# Fitting a minibinder to an Algoriphagus metallopeptidase

Our starting design is a 78-residue minibinder that lays two helices against an M67 family metallopeptidase from Algoriphagus. No experimental measurements are used here: structures and binding effects alike are computational predictions.

Target sequence: MLCITSSVFHQLLDEVEMVPEESCGFLFGKTENGDTKICEIMPVSNVSPDNKEVRFLIDGKDFMRAEKLADDNNLNLTGIYHTHLINSAYPSETDRVSAFPNFSYLIIAIPNLKYSDMKFWKLNKSNQFEEEAFRILN

Starting binder: SEEERQRKLEAARAKVRELLERAKQGEDQLENLVKVMVKFMEARALGPAPDDPVAQDIKALKQESYDVLAAIPEEESQ

A model of the two together, with the target as the first chain:
Amino acid sequence: MLCITSSVFHQLLDEVEMVPEESCGFLFGKTENGDTKICEIMPVSNVSPDNKEVRFLIDGKDFMRAEKLADDNNLNLTGIYHTHLINSAYPSETDRVSAFPNFSYLIIAIPNLKYSDMKFWKLNKSNQFEEEAFRILN
Amino acid sequence: SEEERQRKLEAARAKVRELLERAKQGEDQLENLVKVMVKFMEARALGPAPDDPVAQDIKALKQESYDVLAAIPEEESQ
Repeated sequence: MLCITSSVFHQLLDEVEMVPEESCGFLFGKTENGDTKICEIMPVSNVSPDNKEVRFLIDGKDFMRAEKLADDNNLNLTGIYHTHLINSAYPSETDRVSAFPNFSYLIIAIPNLKYSDMKFWKLNKSNQFEEEAFRILN
Repeated sequence: SEEERQRKLEAARAKVRELLERAKQGEDQLENLVKVMVKFMEARALGPAPDDPVAQDIKALKQESYDVLAAIPEEESQ
């Protein structure tokens, strides 16, 4: 079961609302008995060379720094979040082609720069995104 | 199966060694280091015992990857 803490939920909204480009970052958590709790995030710069209003890219150095940060804090690098500036938390084909197996992908829809929806996705064995159910912990 | 899990773990170690060696030789360093990190995540997801010799090798290779990353000049990308 996938969970995010209330602290992470509110921090995500604070990081993404009113930002007129796709923003992104890493999600950190712990897994116990098949349950994953996401309890920390690391916002990073979107370094996409294309139009950042509809694309994002994470610098490889930030990827490596996130893994080291997770190790140093006894957490796991669980996934990546990014925003869509339209009213859709569904992944694009570009999102799918760029995705890694065994990662949770959080897509946060912010139409008019305000939060409307968020969904988690993970690649299945056929390399297609499947939605992951999740809860926000109080 | 446990045999399948162990086979995947050994394959991950072999791939990490290949990618890390290419990065050490200067070949697409950052790209290859990111691929190494992805393999660390795949190996961790297999849930190996902490004292598994293959898992210990992968952990040591992860530390080597951080050292290689530290030697790459900082880029003005932000």

From the binder's second helix, Leu30, Leu33, Val34, Met37, Val38 and Met41 cover a largely nonpolar target patch that includes Gly60, Phe63, Met64, Phe100 and Phe103. The third helix rests Tyr66 and Leu69 on target Met64. Binder Arg44 and Lys62 both pair with target Glu67, and Lys62 also reaches Asp71.

Each trial makes replacements in the best binder so far, the parent sequence, and is compared with it.

## Trial 1: Do Leu33 to Gly and Val38 to Thr impair binding?

Result: Yes, predicted binding is impaired, and the parent stays.

Leu33 ordinarily rests on target Met64 and Val38 on target Phe100, but the variant has no reliable pose. Glycine removes a side chain and can loosen a helix, while threonine adds polarity. Either could be responsible.

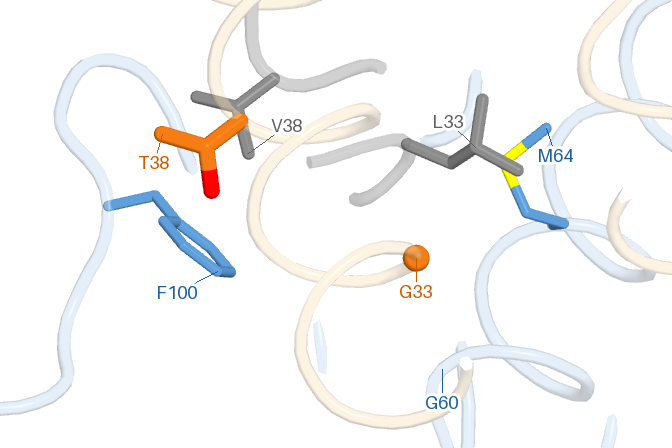
Val38 to Thr and Leu33 to Gly near target Met64 and Phe100, with old side chains gray, new ones orange and target residues blue. In every panel, a dashed line is a polar contact in that particular model; the text follows the consensus of the predictions, so the two can differ.

## Trial 2: With Met41 to Arg and Ile72 to Leu, is binding stronger or weaker?

Result: Stronger, by prediction. Both replacements enter the parent sequence.

Met41 lay against target Leu77 and Phe103. Arginine keeps the Phe103 contact, hydrogen-bonds to the backbone of Leu77 and Asn102, and takes over from binder Arg44 and Lys62 in pairing with target Glu67. Leu72 makes no lasting contact, so arginine is the likelier contributor.

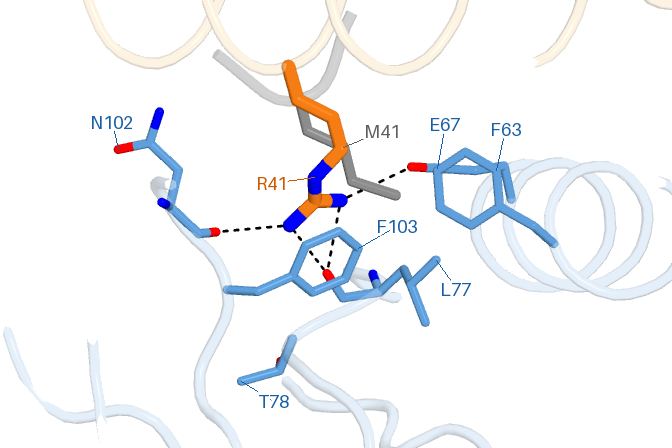
Met41 to Arg among target Glu67, Leu77, Asn102 and Phe103.

## Trial 3: Would Leu33 to Asn and Gln78 to Leu hurt the binder's grip?

Result: Yes, they are predicted to weaken it greatly, and both are dropped.

No dependable pose emerges. Gln78 only grazes target Asp59, so suspicion falls on position 33, where polar asparagine seems a poor partner for the target's greasy Met64.

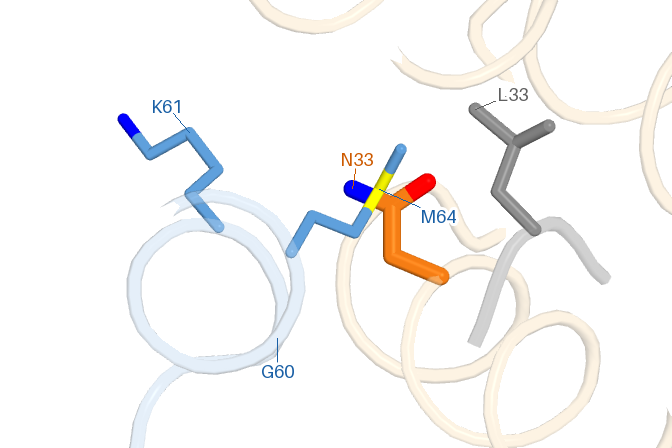
Leu33 to Asn beside target Gly60, Lys61 and Met64.

## Trial 4: Is there any binding benefit from Leu30 to Ile and Lys62 to Leu?

Result: No predicted benefit, and no harm. The parent is retained.

Isoleucine covers target Gly60 and Lys61 just as leucine does. Leu62 gives up the salt bridge to target Asp71, while binder Arg44 regains its bridge to Glu67, which may compensate.

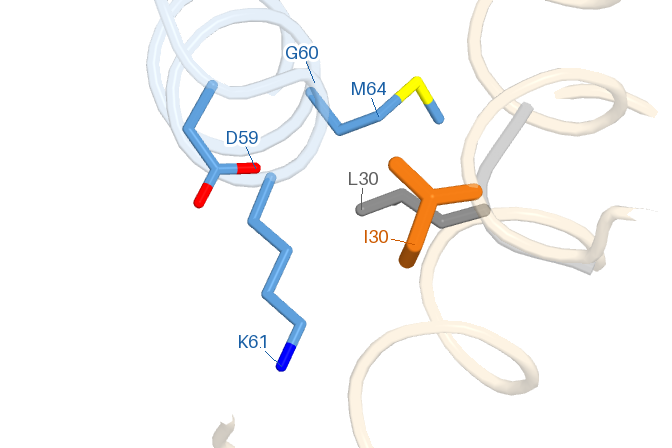
Leu30 to Ile next to target Gly60 and Lys61.

## Trial 5: Do Val34 to Ala and Tyr66 to Phe bring about stronger binding?

Result: No, modelled binding weakens sharply, so neither is kept.

In the parent, Val34 sits against target Gly60, Phe63 and Met64, and Tyr66 hydrogen-bonds to target Asp71. Alanine offers less packing surface and phenylalanine lacks the hydroxyl. The variant's placement is uncertain, and this trial cannot separate the two losses.

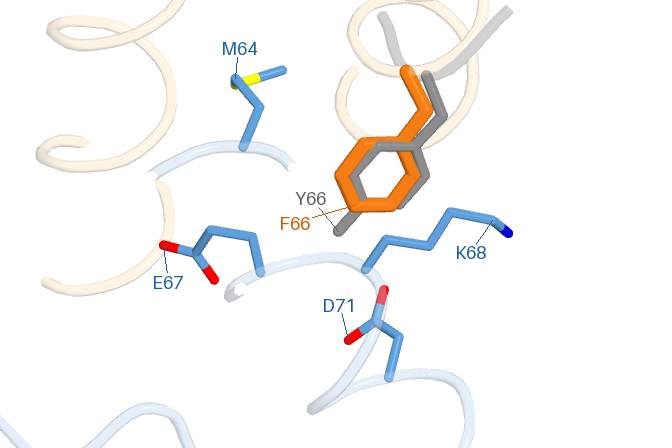
Tyr66 to Phe with target Met64, Glu67, Lys68 and Asp71.

## Trial 6: Is binding impaired by Val34 to Asp and Val38 to Tyr?

Result: Yes, severely so in the prediction. The parent stands.

The variant finds no convincing pose. Aspartate would push a charge into the target's nonpolar patch around Phe63, and tyrosine may be too bulky for valine's place against Phe100.

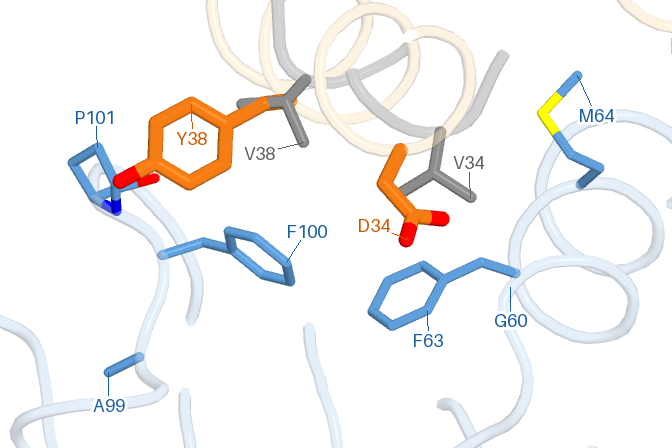
Val38 to Tyr and Val34 to Asp near target Phe63, Met64 and Phe100.

## Trial 7: Stronger or weaker with Ser77 to His and Gln78 to His?

Result: Neither; predicted binding is about equal, and the parent stays.

His77 loses serine's contact with target Lys61, while His78 brushes target Asp59 as glutamine did. The tip of the binder's tail appears to contribute little.

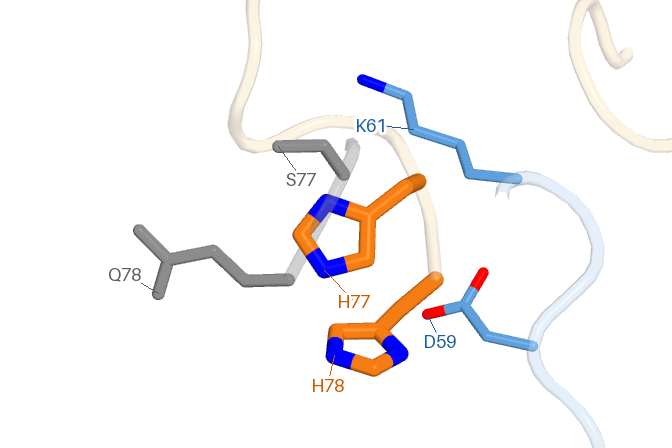
Gln78 to His and Ser77 to His near target Asp59 and Lys61, with the old binder overlaid on the new pose.

## Trial 8: Would Arg41 to Lys and Glu42 to Pro hurt the grip?

Result: Yes, much weaker binding is expected, and both are discarded.

Lysine keeps the charge that pairs with target Glu67 but offers fewer hydrogen bonds than arginine. Glu42 hardly meets the target, yet proline there could distort the binding helix. With no trustworthy pose, the blame remains unassigned.

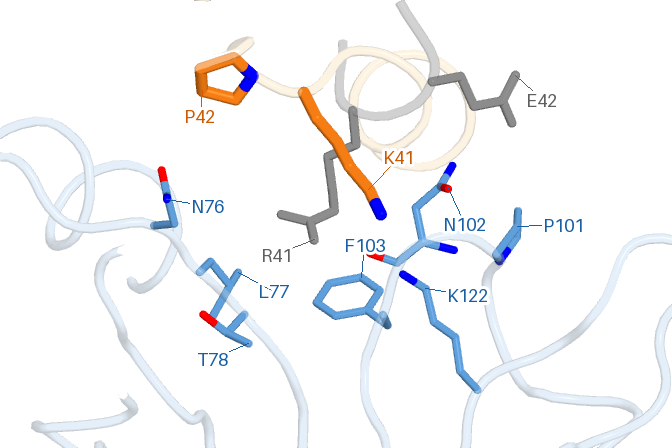
Arg41 to Lys and Glu42 to Pro near target Leu77, Asn102 and Phe103, with the variant overlaid on the earlier pose.

## Trial 9: Any benefit from Arg41 to Met and Gln78 to His?

Result: None. The pair is a predicted liability and is dropped.

Methionine packs against target Phe63 and Phe103 but forfeits arginine's salt bridge and backbone hydrogen bonds. Binder Arg44 and Lys62 return to target Glu67, apparently without making up the loss. Since His78 was part of a neutral pair in trial 7, this points to the value of Arg41.

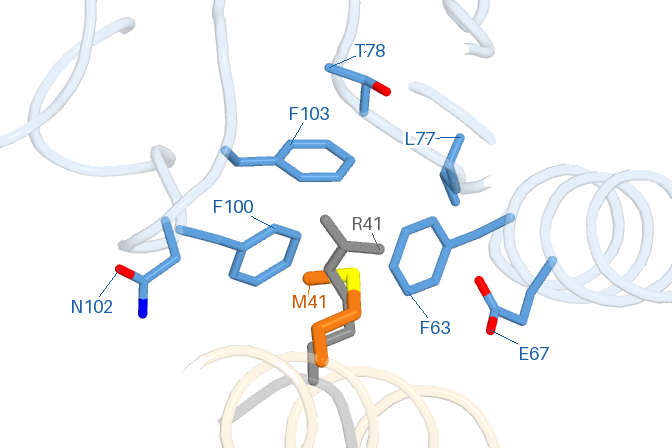
Arg41 to Met among target Phe63, Glu67 and Phe103.

## Trial 10: Does Glu76 to Tyr bind more strongly than the parent sequence?

Result: No, computed binding weakens, so Glu76 stays.

Glutamate has no persistent target contact here, and tyrosine only skims target Lys61. The contacts do not explain the decline, although losing a negative charge near that lysine could matter.

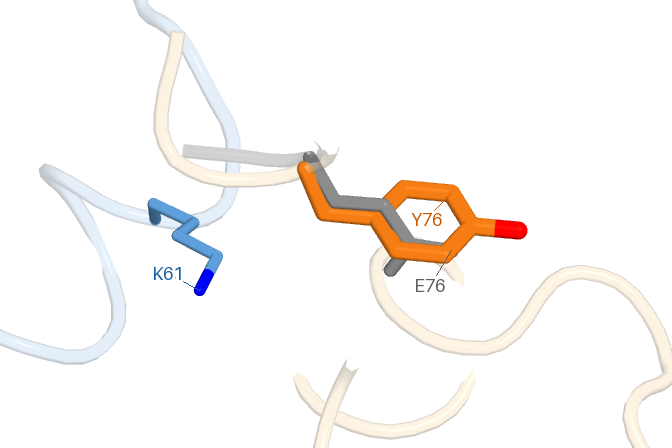
Glu76 to Tyr beside target Lys61.

## Trial 11: Do Val34 to Leu and Arg44 to Lys impair binding?

Result: Yes, predicted binding is badly impaired. The parent is unchanged.

Leu34 still meets target Gly60 and Phe63 but loses Met64. Lys44 gains a hydrogen bond to target Asn76, while binder Arg41 loses its bonds to the target backbone. Leucine's shape may seat the helix poorly, though lysine could share the blame.

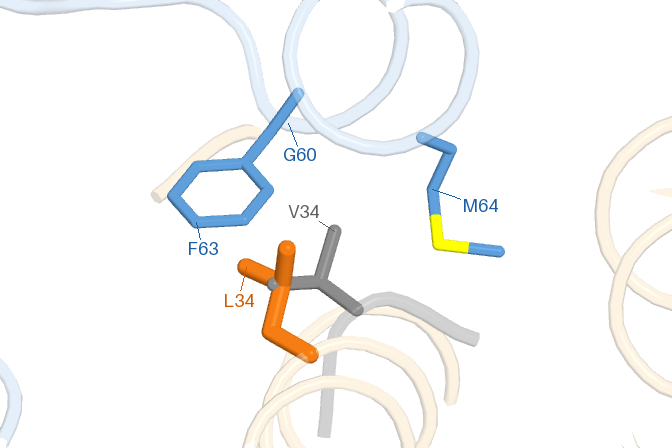
Val34 to Leu against target Gly60, Phe63 and Met64.

## Trial 12: Does Pro73 to Trp make binding stronger or weaker?

Result: Weaker in the model, so proline remains.

Proline lightly touches target Lys61, and tryptophan makes only glancing contact with Arg65. Elsewhere, binder Glu76 gains a salt bridge to target Lys61, but Met37 loses target Phe63 and Arg41 loses its hydrogen bond to Asn102. Proline's rigidity may help position the tail.

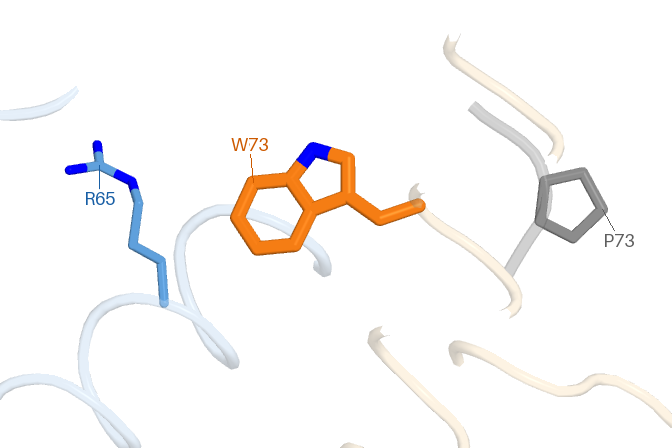
Pro73 to Trp near target Arg65, with the old binder overlaid on the new pose.

## Trial 13: Would Leu69 to Phe hurt the binder's grip?

Result: No, it is predicted to improve it. Phe69 joins the parent sequence.

Phenylalanine keeps leucine's contacts with target Lys61 and Met64 and extends to Arg65. The broad ring probably covers more of the methionine and the nonpolar stems of the two basic residues. As a lone replacement, it earns the credit.

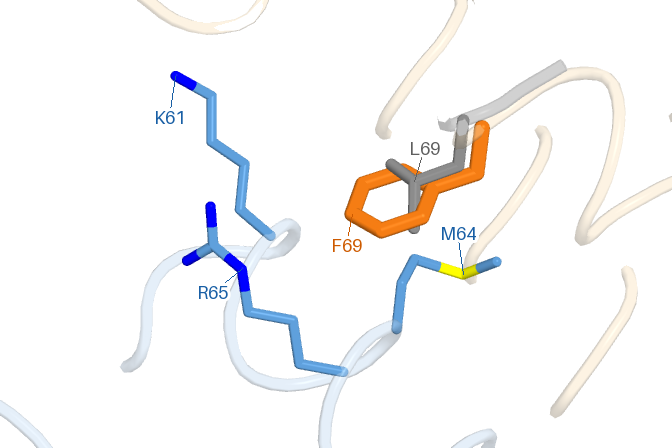
Leu69 to Phe against target Lys61, Met64 and Arg65.

## Trial 14: Is there a binding benefit from Val38 to Thr and Tyr66 to Phe?

Result: No benefit and no harm are predicted. Neither is carried forward.

Thr38 retains only slight contact with target Phe100. Phe66 loses the hydrogen bonds to target Asp71 and the Glu67 backbone, but still packs against both residues and Lys68, and adds Met64. This tolerance suggests that Gly33 and Ala34 drove the losses in trials 1 and 5, although the parent has since changed.

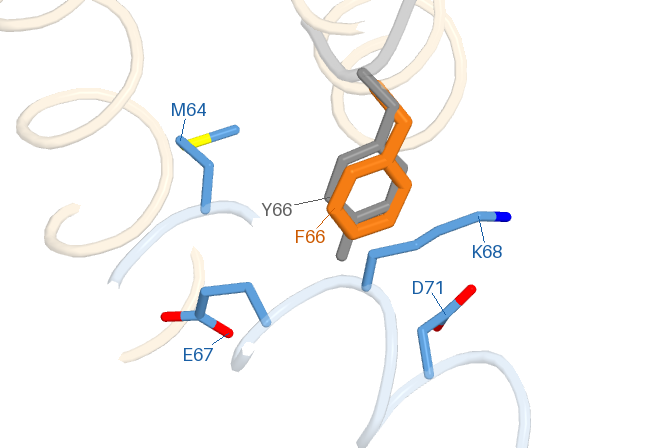
Tyr66 to Phe among target Met64, Glu67, Lys68 and Asp71.

## Trial 15: Do Leu33 to Arg and Glu75 to Gln bring about stronger binding?

Result: No, predicted binding falls steeply, and the parent stays.

The pose becomes unreliable. Glu75 scarcely reaches target Lys61, whereas arginine at 33 would put a charge against target Met64. Like the glycine and asparagine variants, this suggests that position 33 needs a hydrophobic side chain.

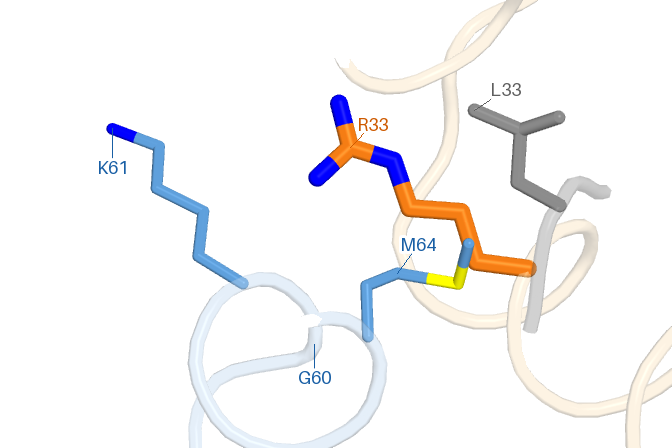
Leu33 to Arg near target Lys61 and Met64, with the variant overlaid on the earlier pose.

## Trial 16: Is binding impaired by Ser65 to Asp and Tyr66 to Leu?

Result: Yes, heavily, according to the prediction. Both are set aside.

No clear pose is found. Leucine removes the ring that lies along target Glu67, Lys68 and Asp71, which phenylalanine preserved. Aspartate also brings a charge close to target Met64, so either change could be costly.

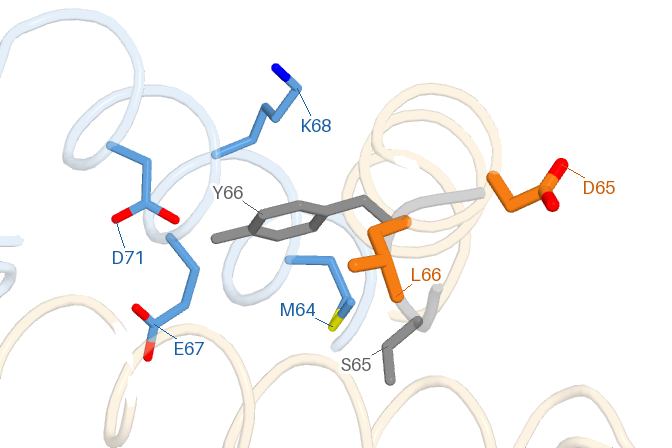
Tyr66 to Leu and Ser65 to Asp near target Met64, Glu67 and Asp71, with the variant overlaid on the earlier pose.

## Trial 17: Stronger or weaker with Leu30 to Ile and Val34 to Ile?

Result: Stronger, as modelled. Both replacements are kept.

Ile30 maintains the contacts with target Gly60 and Lys61. Ile34 holds on to target Gly60, Phe63 and Met64 and adds Phe100, although binder Met37 loses Phe63 and Arg41 loses its bond to the Leu77 backbone. Ile30 belonged to a neutral pair in trial 4, making Ile34 the likelier contributor. Unlike leucine, it enlarges valine while keeping the branch next to the backbone.

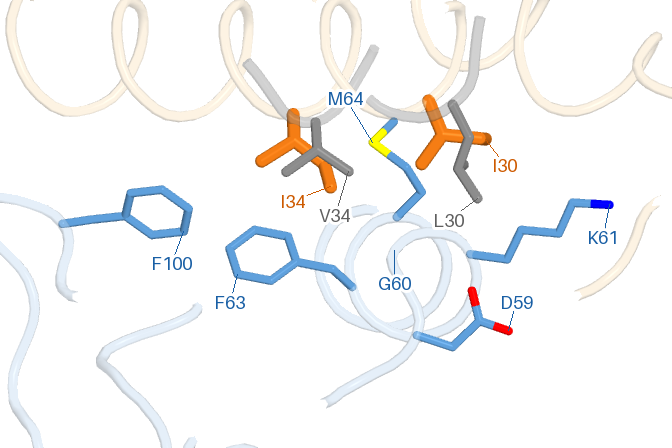
Val34 to Ile and Leu30 to Ile against target Gly60, Lys61, Phe63, Met64 and Phe100.

## What this target wants

The best design carries Ile30, Ile34, Arg41, Phe69 and Leu72. It is predicted to bind far better than the start, with a confidently modelled interface.

Final binder: SEEERQRKLEAARAKVRELLERAKQGEDQIENLIKVMVKFREARALGPAPDDPVAQDIKALKQESYDVFAALPEEESQ

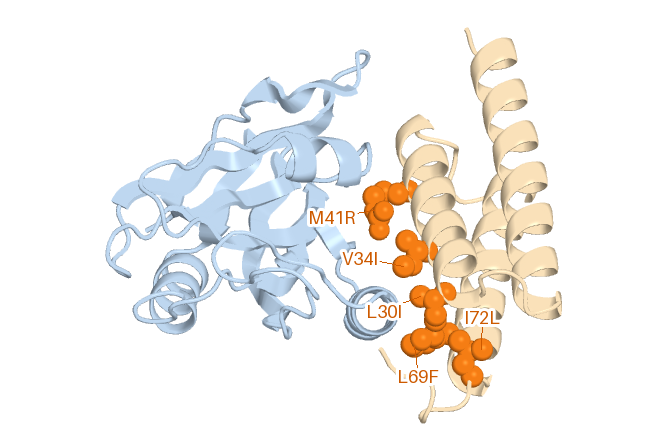
The final complex, with the target pale blue, the binder pale orange and side chains that differ from the start as orange spheres.

The predictions favor a hydrophobic core over target Gly60, Phe63, Met64 and Phe100: leucine at binder position 33 and a beta-branched residue at 34, probably best as isoleucine, flanked by Leu30 or Ile30, Met37 and a compact side chain at 38. They favor arginine at 41, pairing with target Glu67 while packing against Phe103. On the third helix they favor aromatic rings, with phenylalanine at 69 and tyrosine or phenylalanine at 66.

They disfavor bulky aromatics in place of Pro73 or Glu76. Small, polar or charged residues at 33 and 34, proline within the binding helix and loss of the ring at 66 also look best avoided, though each was tried only alongside another replacement.